The target was a CHAP domain-containing protein from Enterobacterales, possibly a single domain of it: MAWDKHKAVEYARIHAGNSSQKRCAHFVSEAIRHGGAHIHNTPHAKDMASNLYAAGFRPVFGEPREGDIAVIQPIAGHPSGHTSIYDGHGTWYSDFKQYSMYPGAAWRNARPAYQLYRQD

The starting binder was a 116-residue nanobody: QVQLVESGGGLVRTGGSLRLSCAASGSSSGLGQVKWYRQAPGLQREWIATINNALGNGYASSVEGRFTGSRENEETVYLYLNNLEPEDTAVYYCEVYSFLERRSYWGQGTQVTVSS

Predicted starting complex, target first:
Amino acid sequence: MAWDKHKAVEYARIHAGNSSQKRCAHFVSEAIRHGGAHIHNTPHAKDMASNLYAAGFRPVFGEPREGDIAVIQPIAGHPSGHTSIYDGHGTWYSDFKQYSMYPGAAWRNARPAYQLYRQD
Amino acid sequence: QVQLVESGGGLVRTGGSLRLSCAASGSSSGLGQVKWYRQAPGLQREWIATINNALGNGYASSVEGRFTGSRENEETVYLYLNNLEPEDTAVYYCEVYSFLERRSYWGQGTQVTVSS
Repeated sequence: MAWDKHKAVEYARIHAGNSSQKRCAHFVSEAIRHGGAHIHNTPHAKDMASNLYAAGFRPVFGEPREGDIAVIQPIAGHPSGHTSIYDGHGTWYSDFKQYSMYPGAAWRNARPAYQLYRQD
Repeated sequence: QVQLVESGGGLVRTGGSLRLSCAASGSSSGLGQVKWYRQAPGLQREWIATINNALGNGYASSVEGRFTGSRENEETVYLYLNNLEPEDTAVYYCEVYSFLERRSYWGQGTQVTVSS
């Protein structure tokens, strides 16, 4: 076992704010580290895939599960992309609380590419 | 290196149906989100569908209600084309973005021809 996803999700739940502060990559990386996985920071969410691989995460293609990390391509007005951690019960945490993986209407309308990452 | 292959195109009468497939091979361990495009002669390539794992599919208004996508497994996605019209005649392409490689992969395309 390389990490404790429950601790990571709990960190994210406690520390997520009410609105975006444009720090989602740093925030999610901190949550992952609180779960005990060694992940390096990256300035942009869209670029997190290699750091997730190095930390032991791998892509998954099924239903989301607790501790899954979403990485989402940029859309207009959001050039860094987006990232969040799933709590297993319908809530996604970035630097703010989200009730869907796509964090708002602009994302849901654009439907940018995404990938989920998991480490058990 | 990912390779994508579309198949299932062909000649069909107006009102007919076809099933297109997008299949991955090579070093990829699976397909994430798959986008379908088409290009008719003399026109620009047009997005028509996005096939997701967890969020439901999206469709362009020109095909909504007639085209339906589904995932067979991690390597294969289908696009069902129903109630085809001559205006649907085009080369159909699938596209997948690789976050690790930071690039898109495209298939070579499959021709769909709808006759009156």

Numbering is sequential along each chain. All structures and binding outcomes here were computed, not measured.

The site centred on the target's strand around Y114. The binder's CDR1 lay against target R111 to Y114, CDR2 reached F61, P64 and M101, and CDR3 covered V71, Q73 and the stretch from D47 to Y53. Each step was compared with the working design, the best one so far.

## Step 1: L100Y

Under L100Y, predicted binding was severely impaired. Binder L100 had rested against S50 and Y53 on a target helix. Tyrosine is longer and more rigid and may not have fitted, though the variant could not be placed reliably enough to tell.

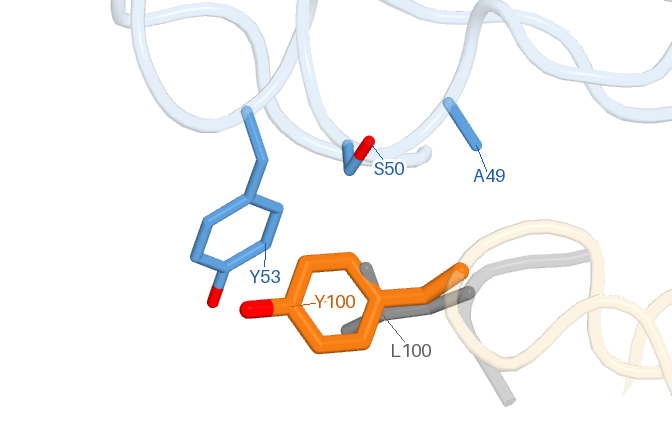
L100Y beside target A49, S50 and Y53, with the old side chain gray, the new one orange and target residues blue. Throughout, dashed lines are the polar contacts of just the one model drawn; the text goes by what most predictions agree on, which may be fewer bonds.

## Step 2: Y97Q

Y97Q was predicted to be highly detrimental. Binder Y97 had both leaned on target Q73 and hydrogen-bonded to it. Glutamine can also hydrogen-bond, but no dependable complex emerged, suggesting that tyrosine's reach or flat ring mattered.

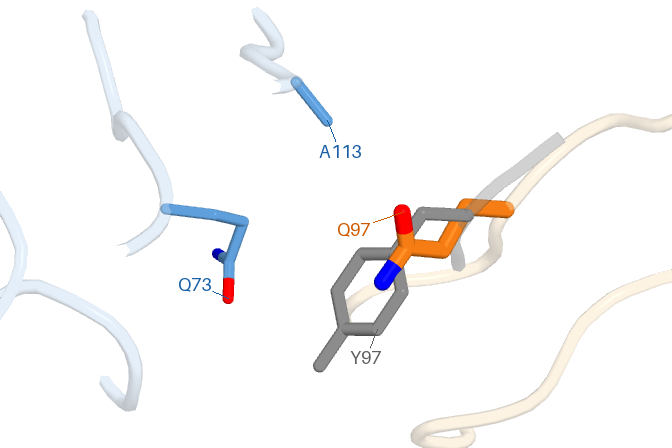
Y97Q with target Q73 and A113.

## Step 3: Q33L+F99T

Applied to the working design, Q33L+F99T strongly disfavored predicted binding. Binder Q33 had hydrogen-bonded to target Y102 and the backbone of R111 to A113, which a leucine side chain cannot do. Binder F99 had covered target V71 to Q73 and A113 to Q115, a broad patch for little threonine. Either loss could explain the unresolved binding mode.

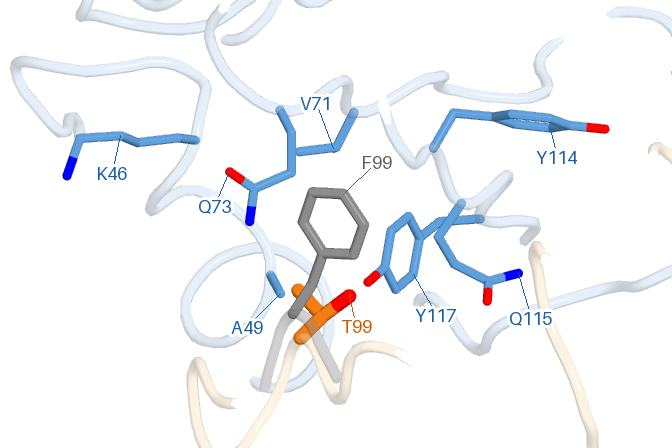
F99T, laid onto the earlier design's pose, near target V71, Q73, Y114 and Q115.

## Step 4: A54L

With A54L in the binder, predicted affinity rose. This CDR2 alanine had reached only target P64, whereas leucine also met M101 and Y114. Burying more nonpolar surface probably outweighed the contacts lost between binder Q33 and target A113, and between binder L55 and target M101. A54L was carried forward.

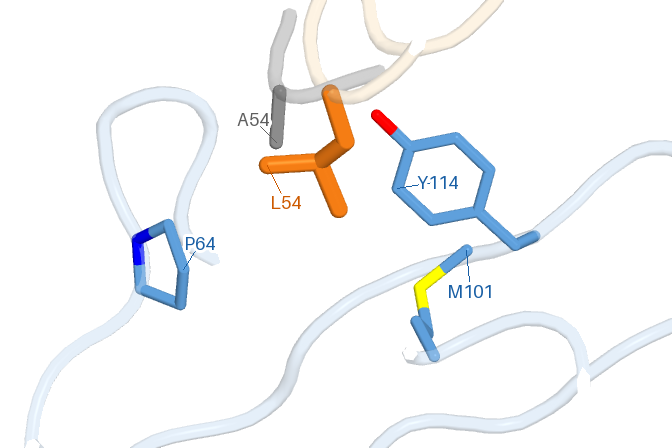
A54L among target P64, M101 and Y114.

## Step 5: G30N+G32A

G30N+G32A loosened the binder's predicted hold. Both CDR1 glycines had just brushed target F61. N30 instead grazed target P59 and Q115, while A32 sat against target Y114 and hydrogen-bonded to it through the backbone. Binder L54 traded target M101 for L116. These contacts did not explain the decline.

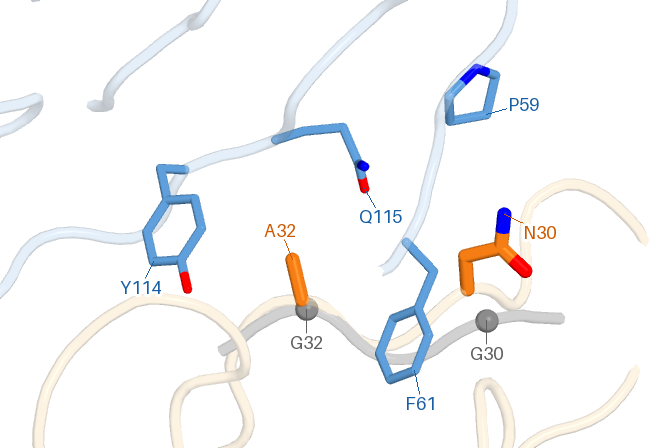
G30N+G32A near target P59, F61, Y114 and Q115.

## Step 6: N53K

Modelled binding was badly impaired under N53K. Binder N53 had hydrogen-bonded to the backbone of target F61. A long, charged lysine may have been hard to accommodate so close to that loop, but its placement remained uncertain.

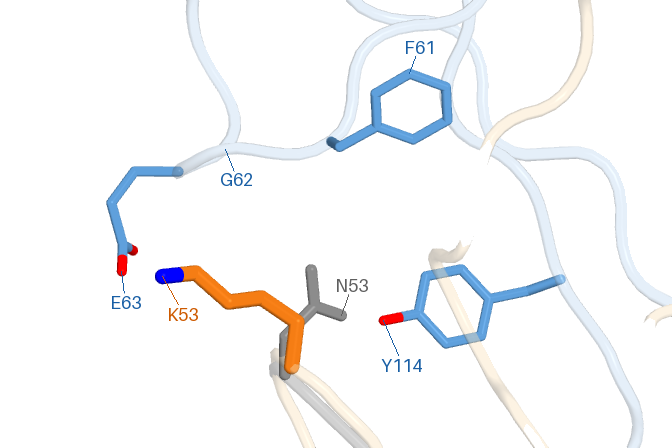
N53K by target F61, G62, E63 and Y114.

## Step 7: L31I

The computed verdict on L31I was detrimental. Both side chains only skimmed target F61, so contacts offered no explanation. Isoleucine branches nearer the backbone and might have strained the binder's CDR1.

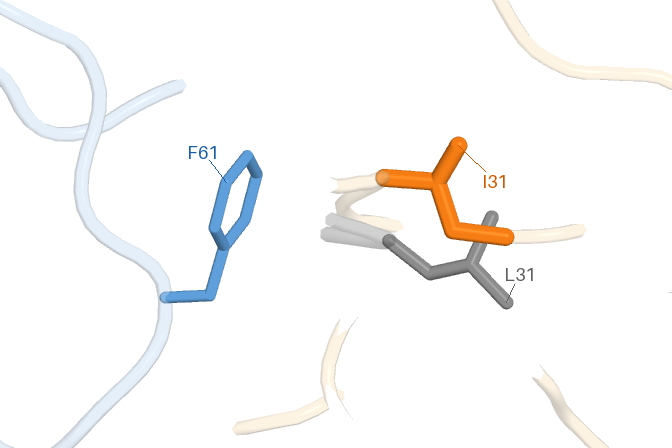
L31I next to target F61.

## Step 8: N52D+N53S

N52D+N53S favored binding in the prediction. Binder position 52 stayed against target Y114, and its hydrogen bond moved from target Y102 to Y114. S53 gave up the bond to the target's F61 backbone and touched that loop only lightly. Aspartate's negative charge may have suited nearby target R111, although neither mutation was tested alone. Both joined the working design.

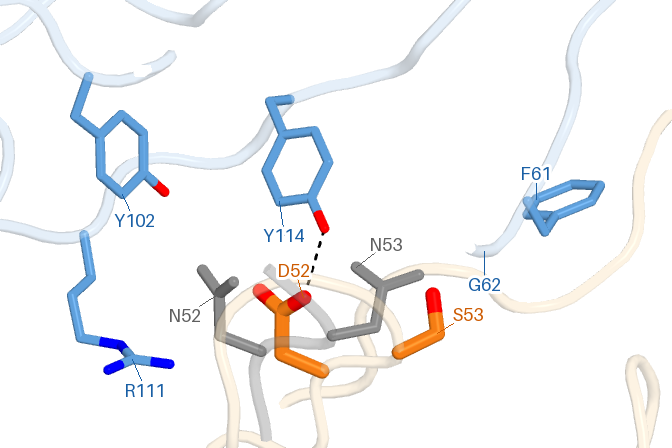
N52D+N53S with target F61, Y102, R111 and Y114.

## Step 9: Q33M+D52F+N57D+Y97Q

When Q33M+D52F+N57D+Y97Q went in, expected affinity fell sharply. No trustworthy arrangement was found. Binder Q33 and D52, both against target Y114, became nonpolar, and N57, at the fringe of target R111, became acidic. Y97Q had been very damaging alone in step 2, so little could be learned about the others.

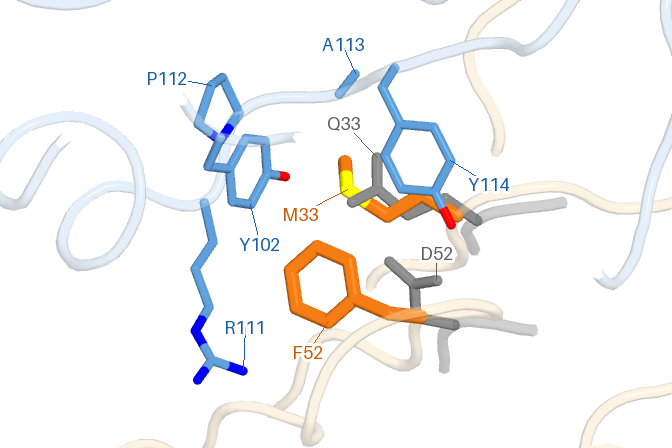
Q33M and D52F near target Y102, R111, A113 and Y114.

## Step 10: S29D+L55M+N57T+R102F

S29D+L55M+N57T+R102F left the modelled grip looser. Binder positions 29 and 57 remained peripheral, and M55 kept leucine's contacts with target M101, Y102 and Y114. The clearest change was in CDR3, where F102 still touched target D47 but could not form arginine's salt bridge. That loss was a plausible cause, though not isolated here.

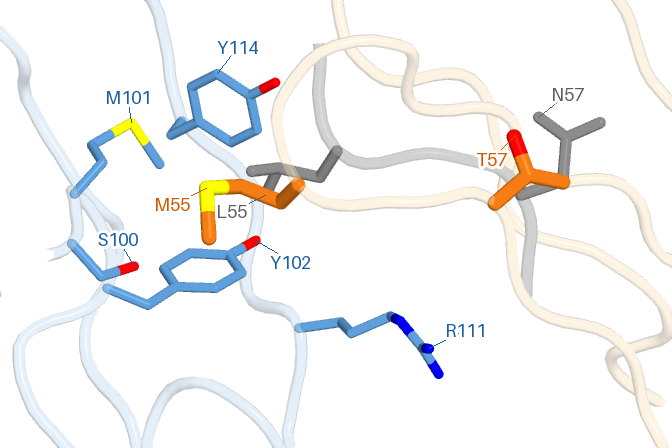
L55M and N57T beside target M101, Y102, R111 and Y114.

## Step 11: G30V+L55G+N57T+R102N

Predicted binding suffered greatly under G30V+L55G+N57T+R102N, and the binder found no convincing position. Glycine removed the side chain that had lain against target M101, Y102 and Y114, while asparagine removed the charge facing target D47. Binder positions 30 and 57 had made only glancing contact, so the other losses seemed likelier causes.

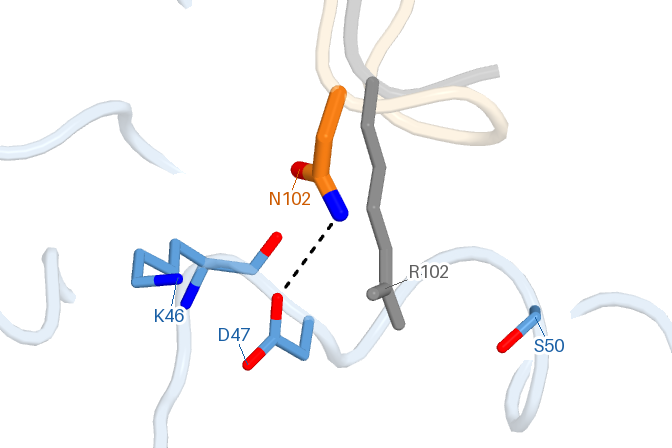
R102N facing target K46, D47 and S50.

## Step 12: L31D+N57T+Y97F+F99L

L31D+N57T+Y97F+F99L was computed to be very detrimental. Y97F deleted the hydroxyl available to bond with target Q73, F99L shrank the side chain covering the target's strands, and L31D put a charge near target F61. N57T again altered the periphery. Without a reliable structure, their effects could not be separated.

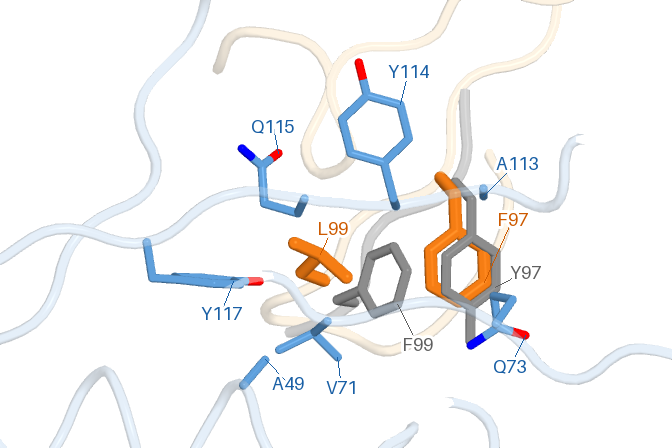
Y97F and F99L, laid onto the earlier design's pose, with target V71, Q73, A113 and Y114.

## Step 13: G30V+G32S+V34A+S104Y

On the working design, G30V+G32S+V34A+S104Y favored predicted binding. Where glycines had scarcely reached the target, V30 now nestled against its P59 and F61, and S32 met its Y114 and hydrogen-bonded to Q115. Binder S53 and framework R71 also settled against target F61, while binder Q33 exchanged contact with target Y114 for a bond to the R111 backbone.

A34 and Y104 made no lasting target contact, so positions 30 and 32 were the likelier contributors, without proof for either. Together with step 5, this suggested that merely replacing the glycines was not enough. The whole set was retained.

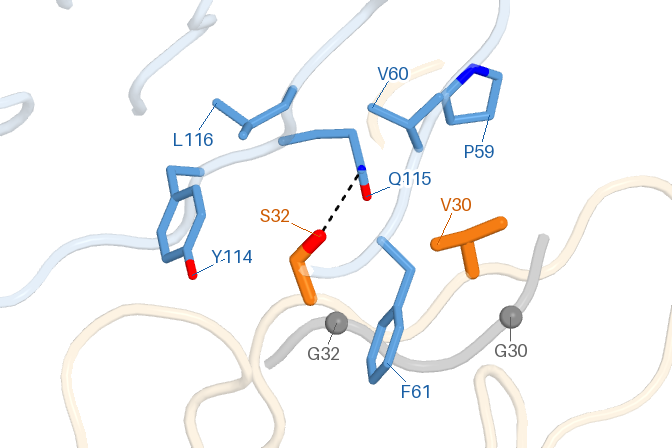
G30V and G32S against target P59, F61, Y114 and Q115.

## Step 14: S53V+R102N

With S53V+R102N, predicted affinity fell. Binder S53 had rested on target F61, whereas valine only brushed G62. N102 lost the salt bridge to target D47, and neighbouring binder L100 lost touch with target S50. Either mutation could have contributed.

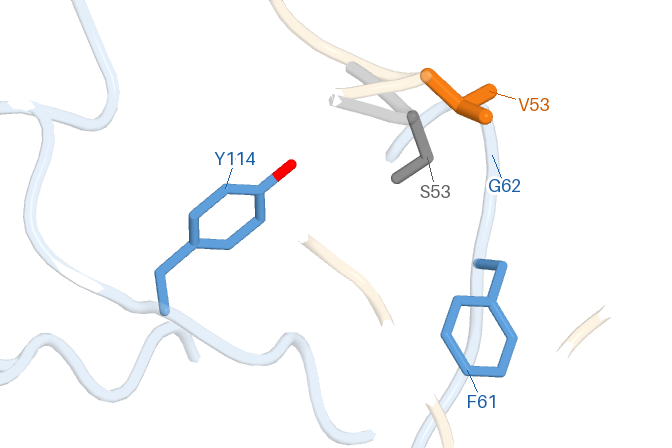
S53V near target F61, G62 and Y114.

## Step 15: R102N

R102N alone also left the predicted hold looser. The shorter, neutral asparagine merely grazed target K46 and D47, and binder L100 again slipped off target S50. This supported a role for the salt bridge, consistent with step 10, and showed that step 14's decline need not have come from S53V.

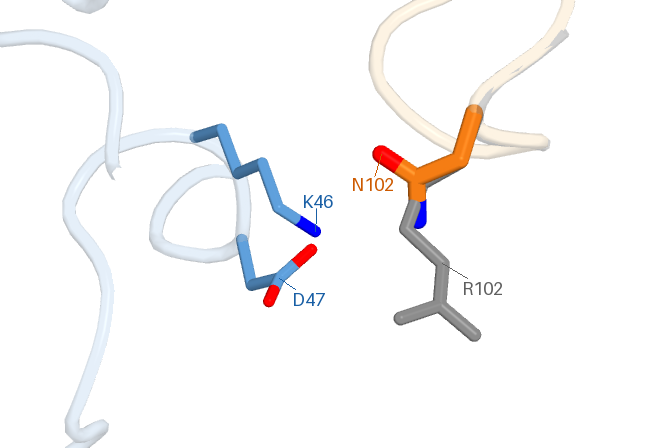
R102N with target K46 and D47.

## Step 16: L54W

Predicted binding improved under L54W. Leucine had touched target P64, M101 and Y114. Tryptophan spread across target G62, E63, P64, W92 and M101 and hydrogen-bonded to Y114, while binder Q33 and L55 regained contact with that tyrosine. A broad ring carrying a hydrogen-bond donor apparently suited this largely nonpolar patch. W54 entered the working design.

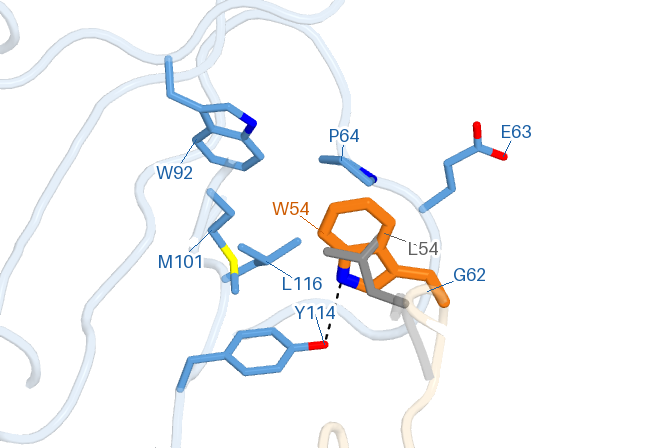
L54W among target G62, E63, P64, W92, M101 and Y114.

## Step 17: W54A

W54A was predicted to be strongly detrimental. Alanine retained only target G62, losing the wider patch and the bond to Y114. Binder L55 picked up target M101, which evidently did not compensate. This agreed with the predicted order at position 54: tryptophan over leucine over alanine. W54 stayed.

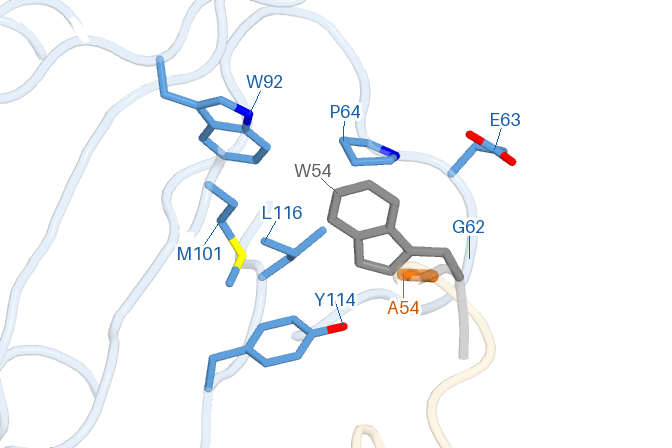
W54A with target G62, P64, W92, M101 and Y114.

## What the predictions favored

The best design came from step 16 and was predicted to bind far better than the start, with a confidently modelled interface. It carried G30V+G32S+V34A+N52D+N53S+A54W+S104Y.

Its sequence was: QVQLVESGGGLVRTGGSLRLSCAASGSSSVLSQAKWYRQAPGLQREWIATIDSWLGNGYASSVEGRFTGSRENEETVYLYLNNLEPEDTAVYYCEVYSFLERRYYWGQGTQVTVSS

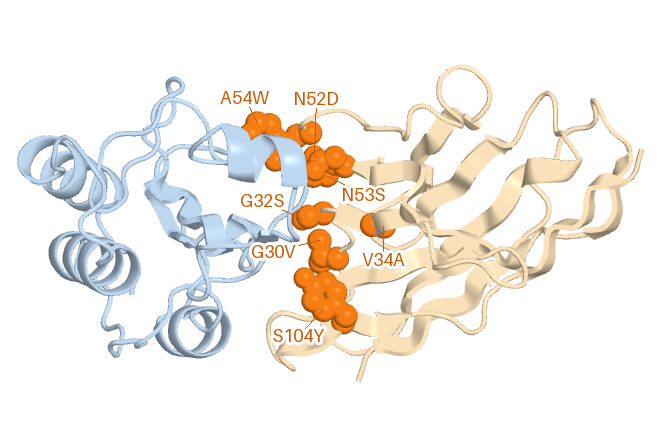
The final complex, with the target pale blue, the binder pale orange and side chains that differ from the start as orange spheres.

The predictions favored a large aromatic at binder position 54, covering target P64, W92 and M101 and bonding to Y114. Around that tyrosine, the final design placed nonpolar L55, hydrogen-bonding Q33, and acidic D52, which also formed a salt bridge with target R111. Nonpolar V30 and small S53 flanked target F61, and polar S32 reached target Q115, although these and D52 were only tested in combinations.

In CDR3, the predictions favored keeping tyrosine at 97 for target Q73, leucine at 100 for the target helix, and arginine at 102 for target D47. Aromatic F99 covered the target's strands, and its replacements fared badly, though always alongside other mutations. The clearest things to avoid were alanine at binder position 54, lysine at 53, isoleucine at 31, glutamine at 97, tyrosine at 100, and losing the positive charge at 102.